# Nanobody substitutions against a bacterial Rieske domain-containing protein

Target, a bacterial Rieske domain-containing protein: MTGTRVVEASAIPHPGDFITVRVDATPYLVTHDANGQVHVLVNTCTHQAATVCRATSGNADSFECPNHFWVYRNDGTFVGSRLALATGREAPADPSKNLASVPFTVADGWIVAHTD

Starting nanobody, numbered sequentially along the chain: EVQLVESGGGLVKPGGSLRLSCAASGFIIILYAMAWFRQAPGKEREFVSAIRFSGRTTYADSVKGRFTISRDNAKNSLYLQMNSLRAEDTAVYYCARGRPYRPPIRPSNVDYWGQGTLVTVSS

In silico complex, binder last:
Amino acid sequence: MTGTRVVEASAIPHPGDFITVRVDATPYLVTHDANGQVHVLVNTCTHQAATVCRATSGNADSFECPNHFWVYRNDGTFVGSRLALATGREAPADPSKNLASVPFTVADGWIVAHTD
Amino acid sequence: EVQLVESGGGLVKPGGSLRLSCAASGFIIILYAMAWFRQAPGKEREFVSAIRFSGRTTYADSVKGRFTISRDNAKNSLYLQMNSLRAEDTAVYYCARGRPYRPPIRPSNVDYWGQGTLVTVSS
């Protein structure tokens, strides 16, 4: 019974669309990926807790944290730092570095985050 | 300093092919959405094609199926393969780097432009 409406699904209708919103002190990054999947992510870098995306909305396949340049796909997957990616290689998969993913449902056209 | 240098333009007959190149310096090309735009005399600069970090590509309807955008990370370069060229493809072609978090389908979403390379399609 602990759902929080974060954004209407109609606000991110196209692949790559995203919105950032803070609700009850939680900074959400809500995305629509290339496969048509919605992700509700916590907009907090897994390196040192900076805000990853400072734009309110937009369209992007990836997000770069401004402090230490960690890069995340729009599904929340950590892919490496800017400098490492300049060598042409993604970092090995490491789920502990992925952005936190929040369970959600869609109800009455709203994306509803379910936090414990 | 960010620079984008286009090459490969020229004169070609209708139905022919050209391959445009864009050498990027001062930044790492794969980290940005990159695009091609074109401008015919007396017209506004118009979107042709873009490629994103993920490798996802988009094309203007007028070139879809005839043009292919690609990039080479090791050479820090962007390419446009243009096949089945038509007279209406005659334009100066520009390499463009997209602004973060904006689709580079409009000139206002571009932060750096190349100098352009002329493509002329004529019998």

All structures and binding outcomes here were computed rather than measured.

## Arginine 52 to serine and serine 54 to arginine

In the binder's CDR2, Arg52 formed a salt bridge with target Asp61 and a hydrogen bond with target Asn59, while Ser54 hydrogen-bonded to the same aspartate. With both replaced, predicted binding was much weaker. No reliable pose emerged, suggesting that the relocated arginine could not stand in for the original.

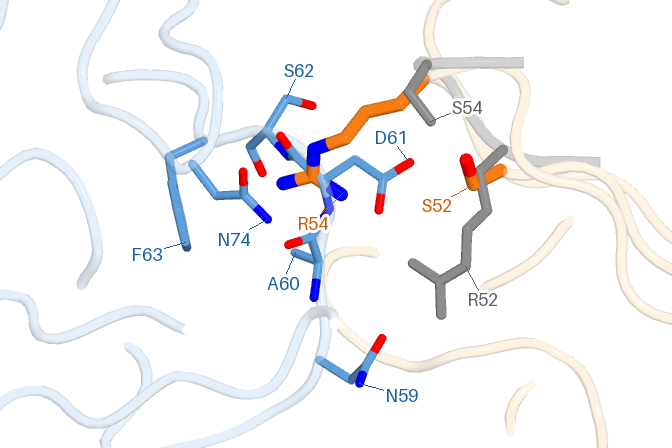
Arginine 52 to serine and serine 54 to arginine, overlaid on the incumbent's pose, with old side chains gray, new ones orange and target residues, including Asn59 and Asp61, blue. Dashes in these pictures mark polar contacts in a single prediction; the discussion ignores those that don't recur across predictions.

## Isoleucine 28 to methionine and phenylalanine 53 to tyrosine

Ile28 in CDR1 rested on target Ala86, and Phe53 in CDR2 on target Ser62 and Val79. The modelled interaction got weaker. The mutant's placement was uncertain, and neither substitution could be blamed alone.

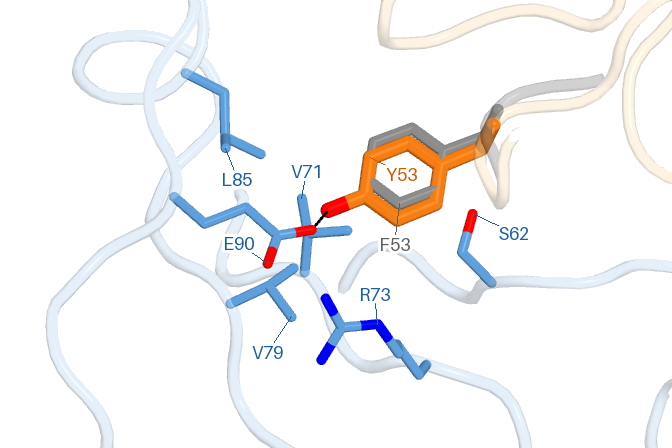
Phenylalanine 53 to tyrosine, near target Ser62, Val79 and Glu90.

## Proline 103 to glutamine

Pro103 in CDR3 lay against target Asn59. Glutamine was predicted to be very damaging. The pose became unreliable, perhaps because proline's ring had held the loop in shape.

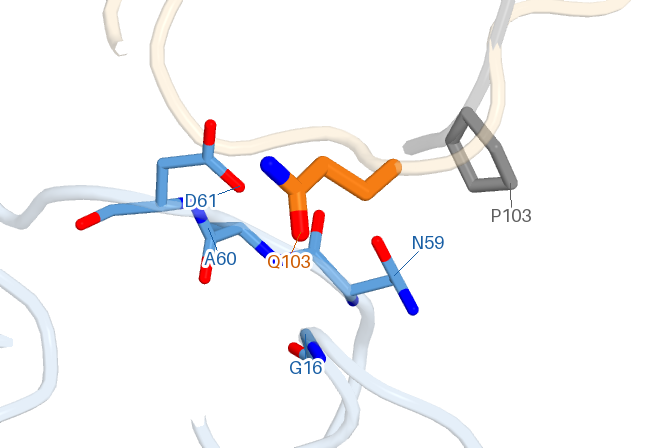
Proline 103 to glutamine, overlaid on the incumbent's pose near target Asn59.

## Arginine 52 to glutamine

Binder Arg52, the partner of target Asn59 and Asp61, was now replaced alone. The predicted effect was strongly negative. No pose was dependable; shorter, neutral glutamine presumably offered nothing to offset the lost salt bridge.

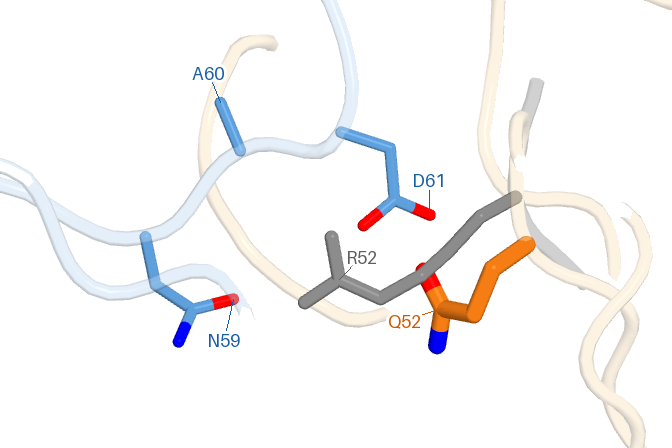
Arginine 52 to glutamine, beside target Asn59 and Asp61.

## Isoleucine 28 to proline and phenylalanine 53 to tyrosine

This mutant changed binder Ile28, on target Ala86, and binder Phe53, on target Ser62 and Val79. Predicted binding was much stronger, and it became the incumbent.

Pro28 kept the Ala86 contact, while Tyr53 lay against target Asp61, Ser62 and Arg73 and hydrogen-bonded to Glu90. Binder Tyr32 gained packing and a hydrogen bond with target Arg82, and framework Asn73 reached target Gly88, though binder Pro103 left Asn59. Since tyrosine had fared poorly alongside methionine, position 28 mattered. Proline may have stiffened CDR1 in a suitable shape, complementing the new hydroxyl.

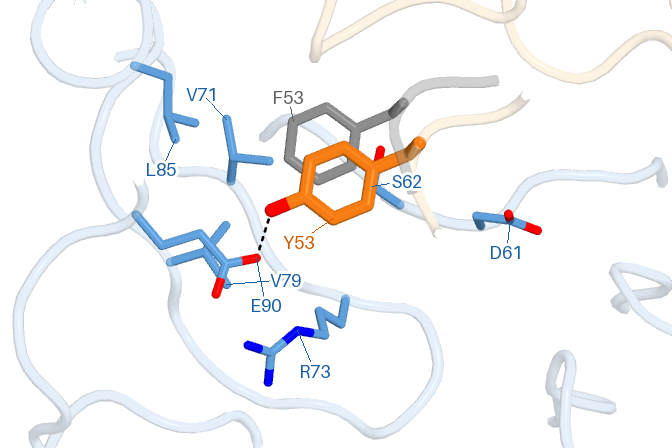
Phenylalanine 53 to tyrosine, among target Asp61, Ser62, Arg73 and Glu90.

## Tyrosine 53 to tryptophan and tyrosine 101 to asparagine

Binder Tyr53 bonded to target Glu90, and Tyr101 in CDR3 nestled against target Phe18, Cys53, Ala55, Ala60 and Phe63. Replacing both made the modelled interaction far weaker. The mutant could not be placed reliably, and either substitution might have been responsible.

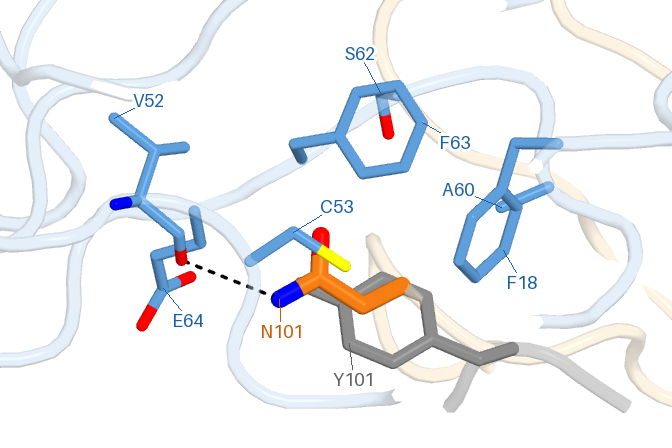
Tyrosine 101 to asparagine, near target Phe18, Cys53 and Phe63.

## Proline 28 to tyrosine

Binder Pro28 touched Ala86 on a target helix. Tyrosine had a large negative predicted effect. No clear pose remained, possibly because the bulky ring fitted poorly or CDR1 lost proline's restraint.

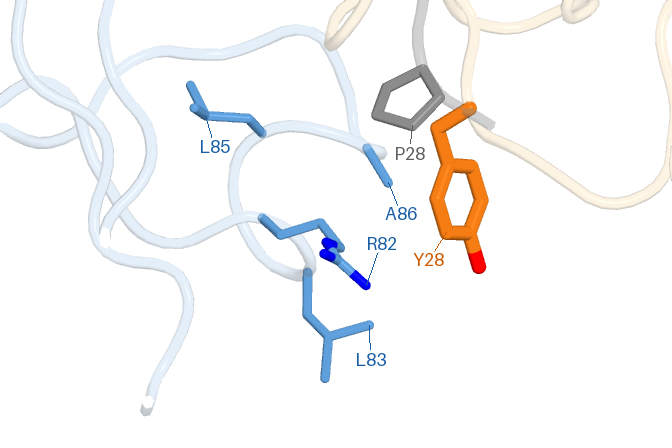
Proline 28 to tyrosine, beside target Arg82, Leu85 and Ala86.

## Tyrosine 53 to lysine

Binder Tyr53 contacted target Asp61, Ser62, Arg73 and Glu90. With lysine, predicted binding was far weaker. The pose was unresolved; despite the nearby acids, a flexible positive side chain apparently could not replace the ring and hydroxyl.

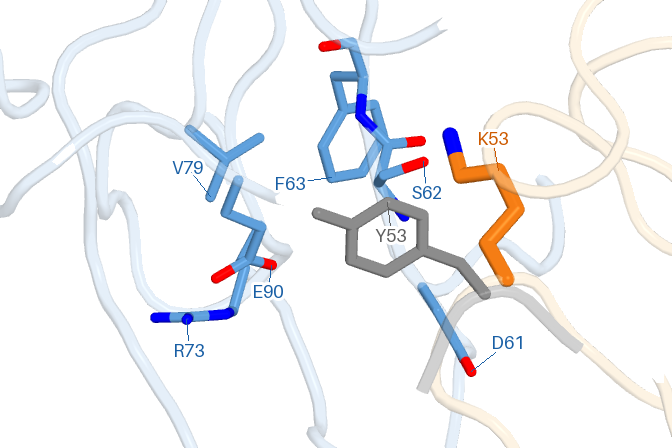
Tyrosine 53 to lysine, overlaid on the incumbent's pose near target Asp61 and Glu90.

## Isoleucine 105 to aspartate

Ile105 in CDR3 had no persistent contact with the target. Aspartate was predicted to be advantageous and was carried forward. It made no lasting contact either, but binder Arg102 gained a backbone-to-backbone hydrogen bond with target Asn59, suggesting an indirect effect on loop shape.

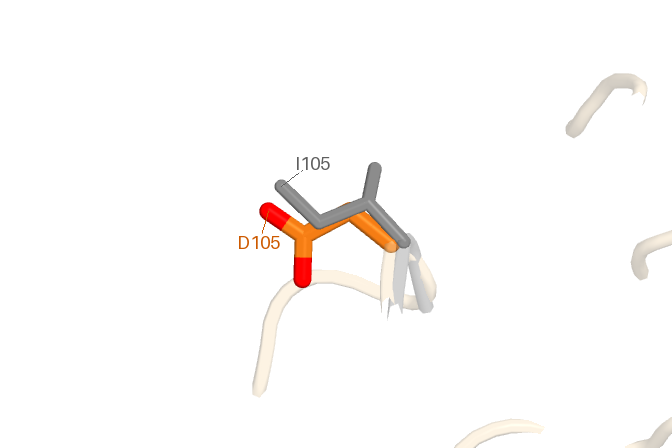
Isoleucine 105 to aspartate, with no target residue close enough to draw.

## Tyrosine 53 to histidine

Binder Tyr53 both packed against and hydrogen-bonded to target Glu90. The modelled interaction got much weaker with histidine. His53 touched and bonded to target Ser62 alone, probably being too short to reach Glu90. Binder Tyr101 gained a bond to target Glu64's backbone, but binder Leu31, Tyr32 and Ser54 lost contacts.

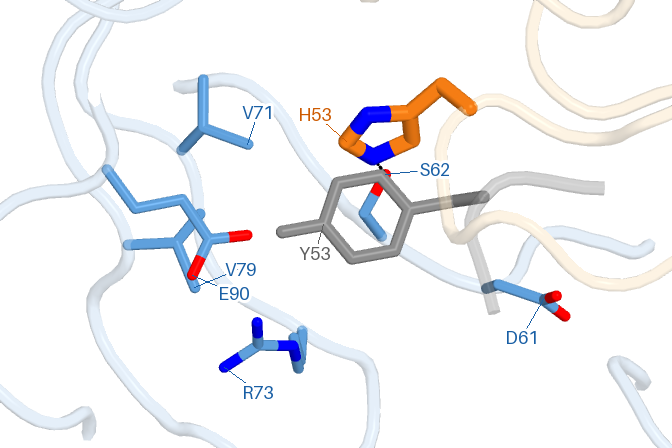
Tyrosine 53 to histidine, near target Ser62 and Glu90.

## Arginine 56 to histidine

Arg56 in CDR2 formed a salt bridge with target Asp61 and lay against target Pro15, bonding to its backbone. Histidine was predicted to be tolerated, with little change, and the incumbent stayed. His56 made no consistent target contact; perhaps binder Arg52 sufficed to pair with Asp61.

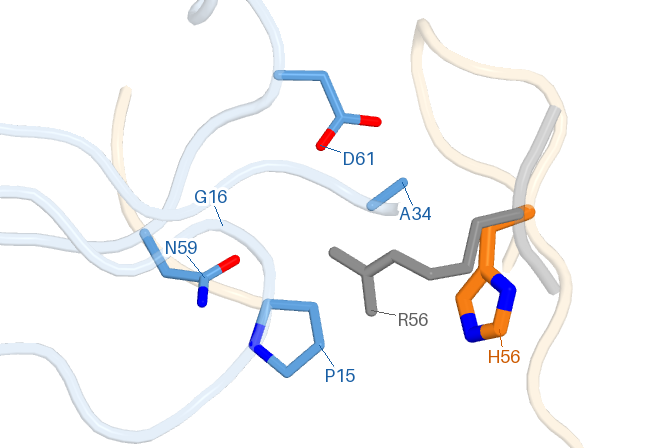
Arginine 56 to histidine, near target Pro15 and Asp61.

## Arginine 52 to tyrosine

Binder Arg52 still engaged target Asn59 and Asp61. The predicted effect of tyrosine was positive, making this mutant the incumbent.

Tyr52 only grazed those residues, and binder Arg102 lost its backbone bond to Asn59. However, binder Arg56 gained a hydrogen bond to Asn59 and packing against target Ala34 and Asp61. The aromatic ring may have supported this arrangement in a way that the smaller glutamine and serine could not.

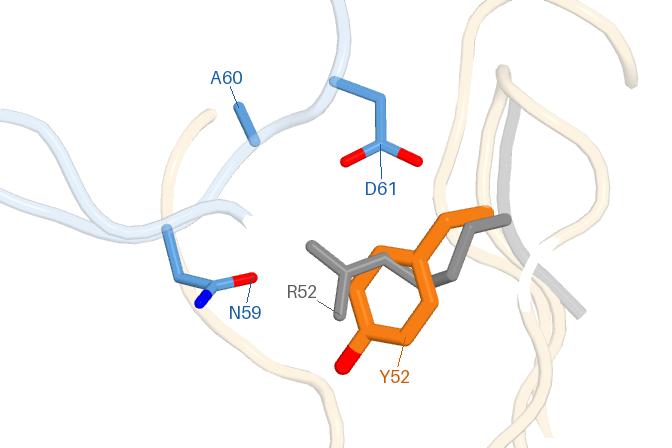
Arginine 52 to tyrosine, beside target Asn59, Ala60 and Asp61.

## Tyrosine 53 to tryptophan

Binder Tyr53 sat against target Asp61, Ser62 and Glu90. Tryptophan alone was predicted to be severely damaging. It kept Asp61 and Ser62 and reached target Val71, Val79 and Leu85, but lost Glu90. Binder Ile30 and Asn73 also left target Leu85 and Gly88, respectively. Extra hydrophobic packing apparently could not repay these losses.

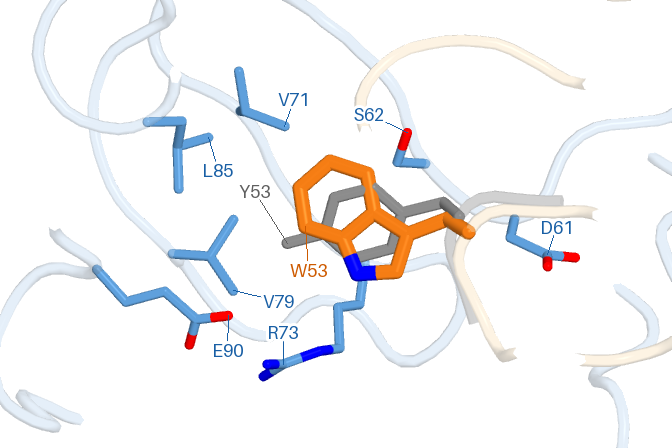
Tyrosine 53 to tryptophan, among target Val71, Val79, Leu85 and Glu90.

## Arginine 56 to lysine

Binder Arg56 now linked target Pro15, Ala34, Asn59 and Asp61. Lysine made predicted binding much weaker. No trustworthy pose was found, suggesting that charge alone could not replace arginine's branched hydrogen-bonding tip.

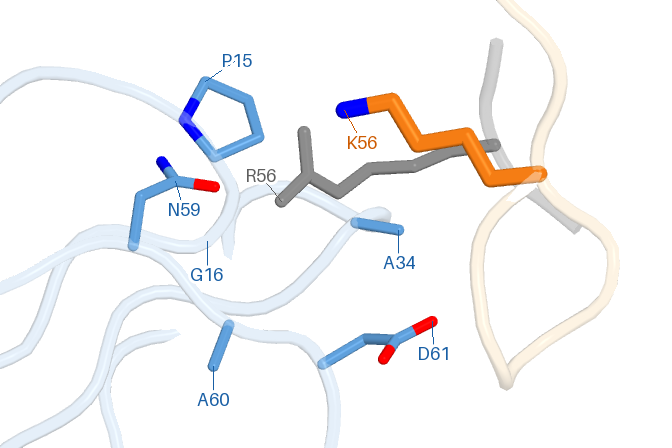
Arginine 56 to lysine, near target Pro15, Asn59 and Asp61.

## Arginine 56 to isoleucine

Besides its polar bonds, binder Arg56 leaned on target Pro15 and Ala34. Isoleucine's predicted effect was sharply negative. The pose was uncertain, plausibly because a short hydrocarbon could supply neither hydrogen bonds nor a salt bridge.

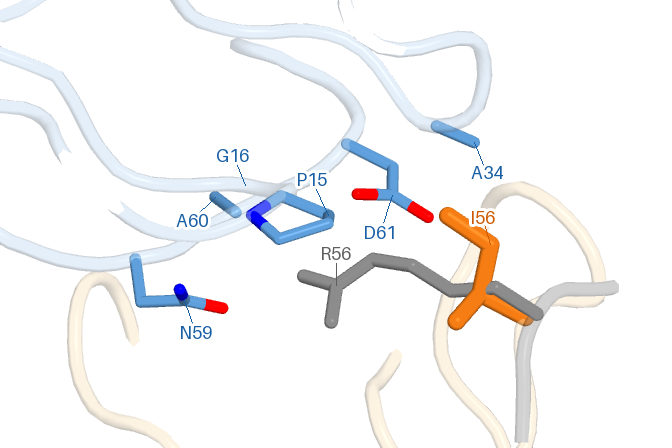
Arginine 56 to isoleucine, overlaid on the incumbent's pose near target Pro15 and Ala34.

## Arginine 56 to serine

Binder Arg56 provided the remaining salt bridge to target Asp61. With serine, the modelled interaction got far weaker. Again no pose was reliable. Arg56 had probably become essential once Arg52 was gone, although histidine was not retested in this background.

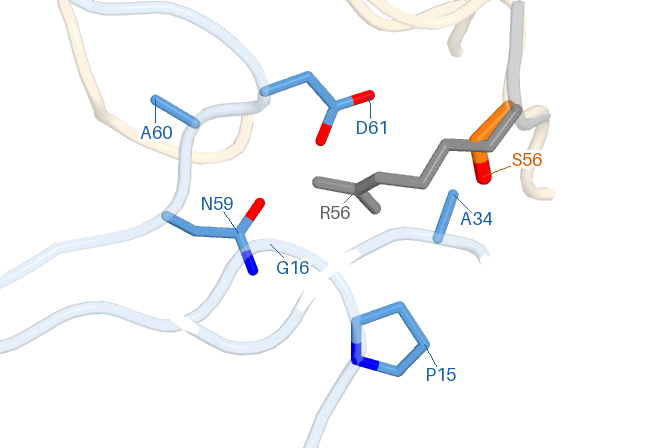
Arginine 56 to serine, overlaid on the incumbent's pose near target Asn59 and Asp61.

## Tyrosine 101 to asparagine

Binder Tyr101 packed against target Phe18, Cys53, Ala60 and Phe63 and bonded to the backbones of Asn59 and Glu64. Asparagine by itself was predicted to be highly damaging. The mutant had no settled pose, likely because a small polar side chain could not cover this hydrophobic patch.

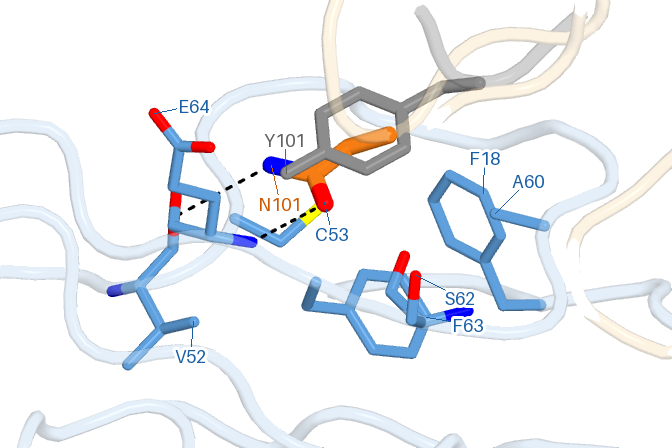
Tyrosine 101 to asparagine, near target Phe18, Phe63 and Glu64.

## Proline 28 to isoleucine and tyrosine 53 to phenylalanine

Binder Pro28, on target Ala86, and Tyr53, bonded to target Glu90, reverted to their starting identities. Predicted binding was much weaker.

Ile28 still touched Ala86, but Phe53 met only target Ser62. Binder Tyr101 regained target Ala55, while binder Ile30 and Tyr32 lost target Leu85 and Arg82, respectively. Proline and tyrosine together seemed to help seat CDR1 against the helix, though their shares were not separated.

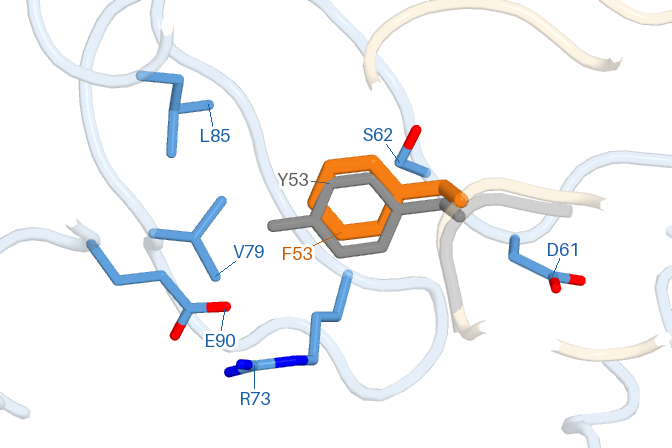
Tyrosine 53 to phenylalanine, near target Ser62 and Glu90.

## The final design and what the predictions favored

The best design combined isoleucine 28 to proline, arginine 52 to tyrosine, phenylalanine 53 to tyrosine and isoleucine 105 to aspartate. Its predicted binding was much stronger than the starting nanobody's, with a confidently modelled interface.

Final sequence: EVQLVESGGGLVKPGGSLRLSCAASGFPIILYAMAWFRQAPGKEREFVSAIYYSGRTTYADSVKGRFTISRDNAKNSLYLQMNSLRAEDTAVYYCARGRPYRPPDRPSNVDYWGQGTLVTVSS

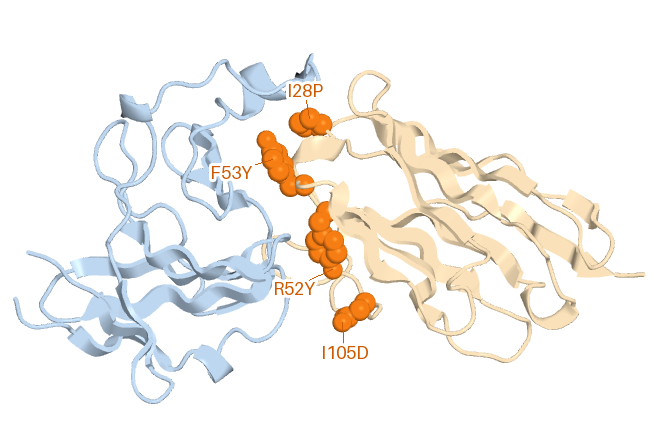
The final complex, with the target pale blue, the binder pale orange and side chains differing from the start as orange spheres.

The predictions favored three binder anchors: Tyr101 on the hydrophobic patch around target Phe18 and Phe63, Tyr53 offering a ring and hydroxyl to target Glu90, and Arg56 engaging target Pro15, Asn59 and Asp61. In CDR1, they preferred Pro28 alongside Tyr53, with Ile30, Leu31 and Tyr32 against the target helix. Binder Pro103 was best retained, while Tyr52 and Asp105 appeared to help indirectly.

They disfavored histidine, lysine or tryptophan at binder position 53, asparagine at 101, tyrosine or methionine at 28, and glutamine at 52 or 103. With Tyr52 present, they also opposed every tested replacement of Arg56, even one that kept its charge.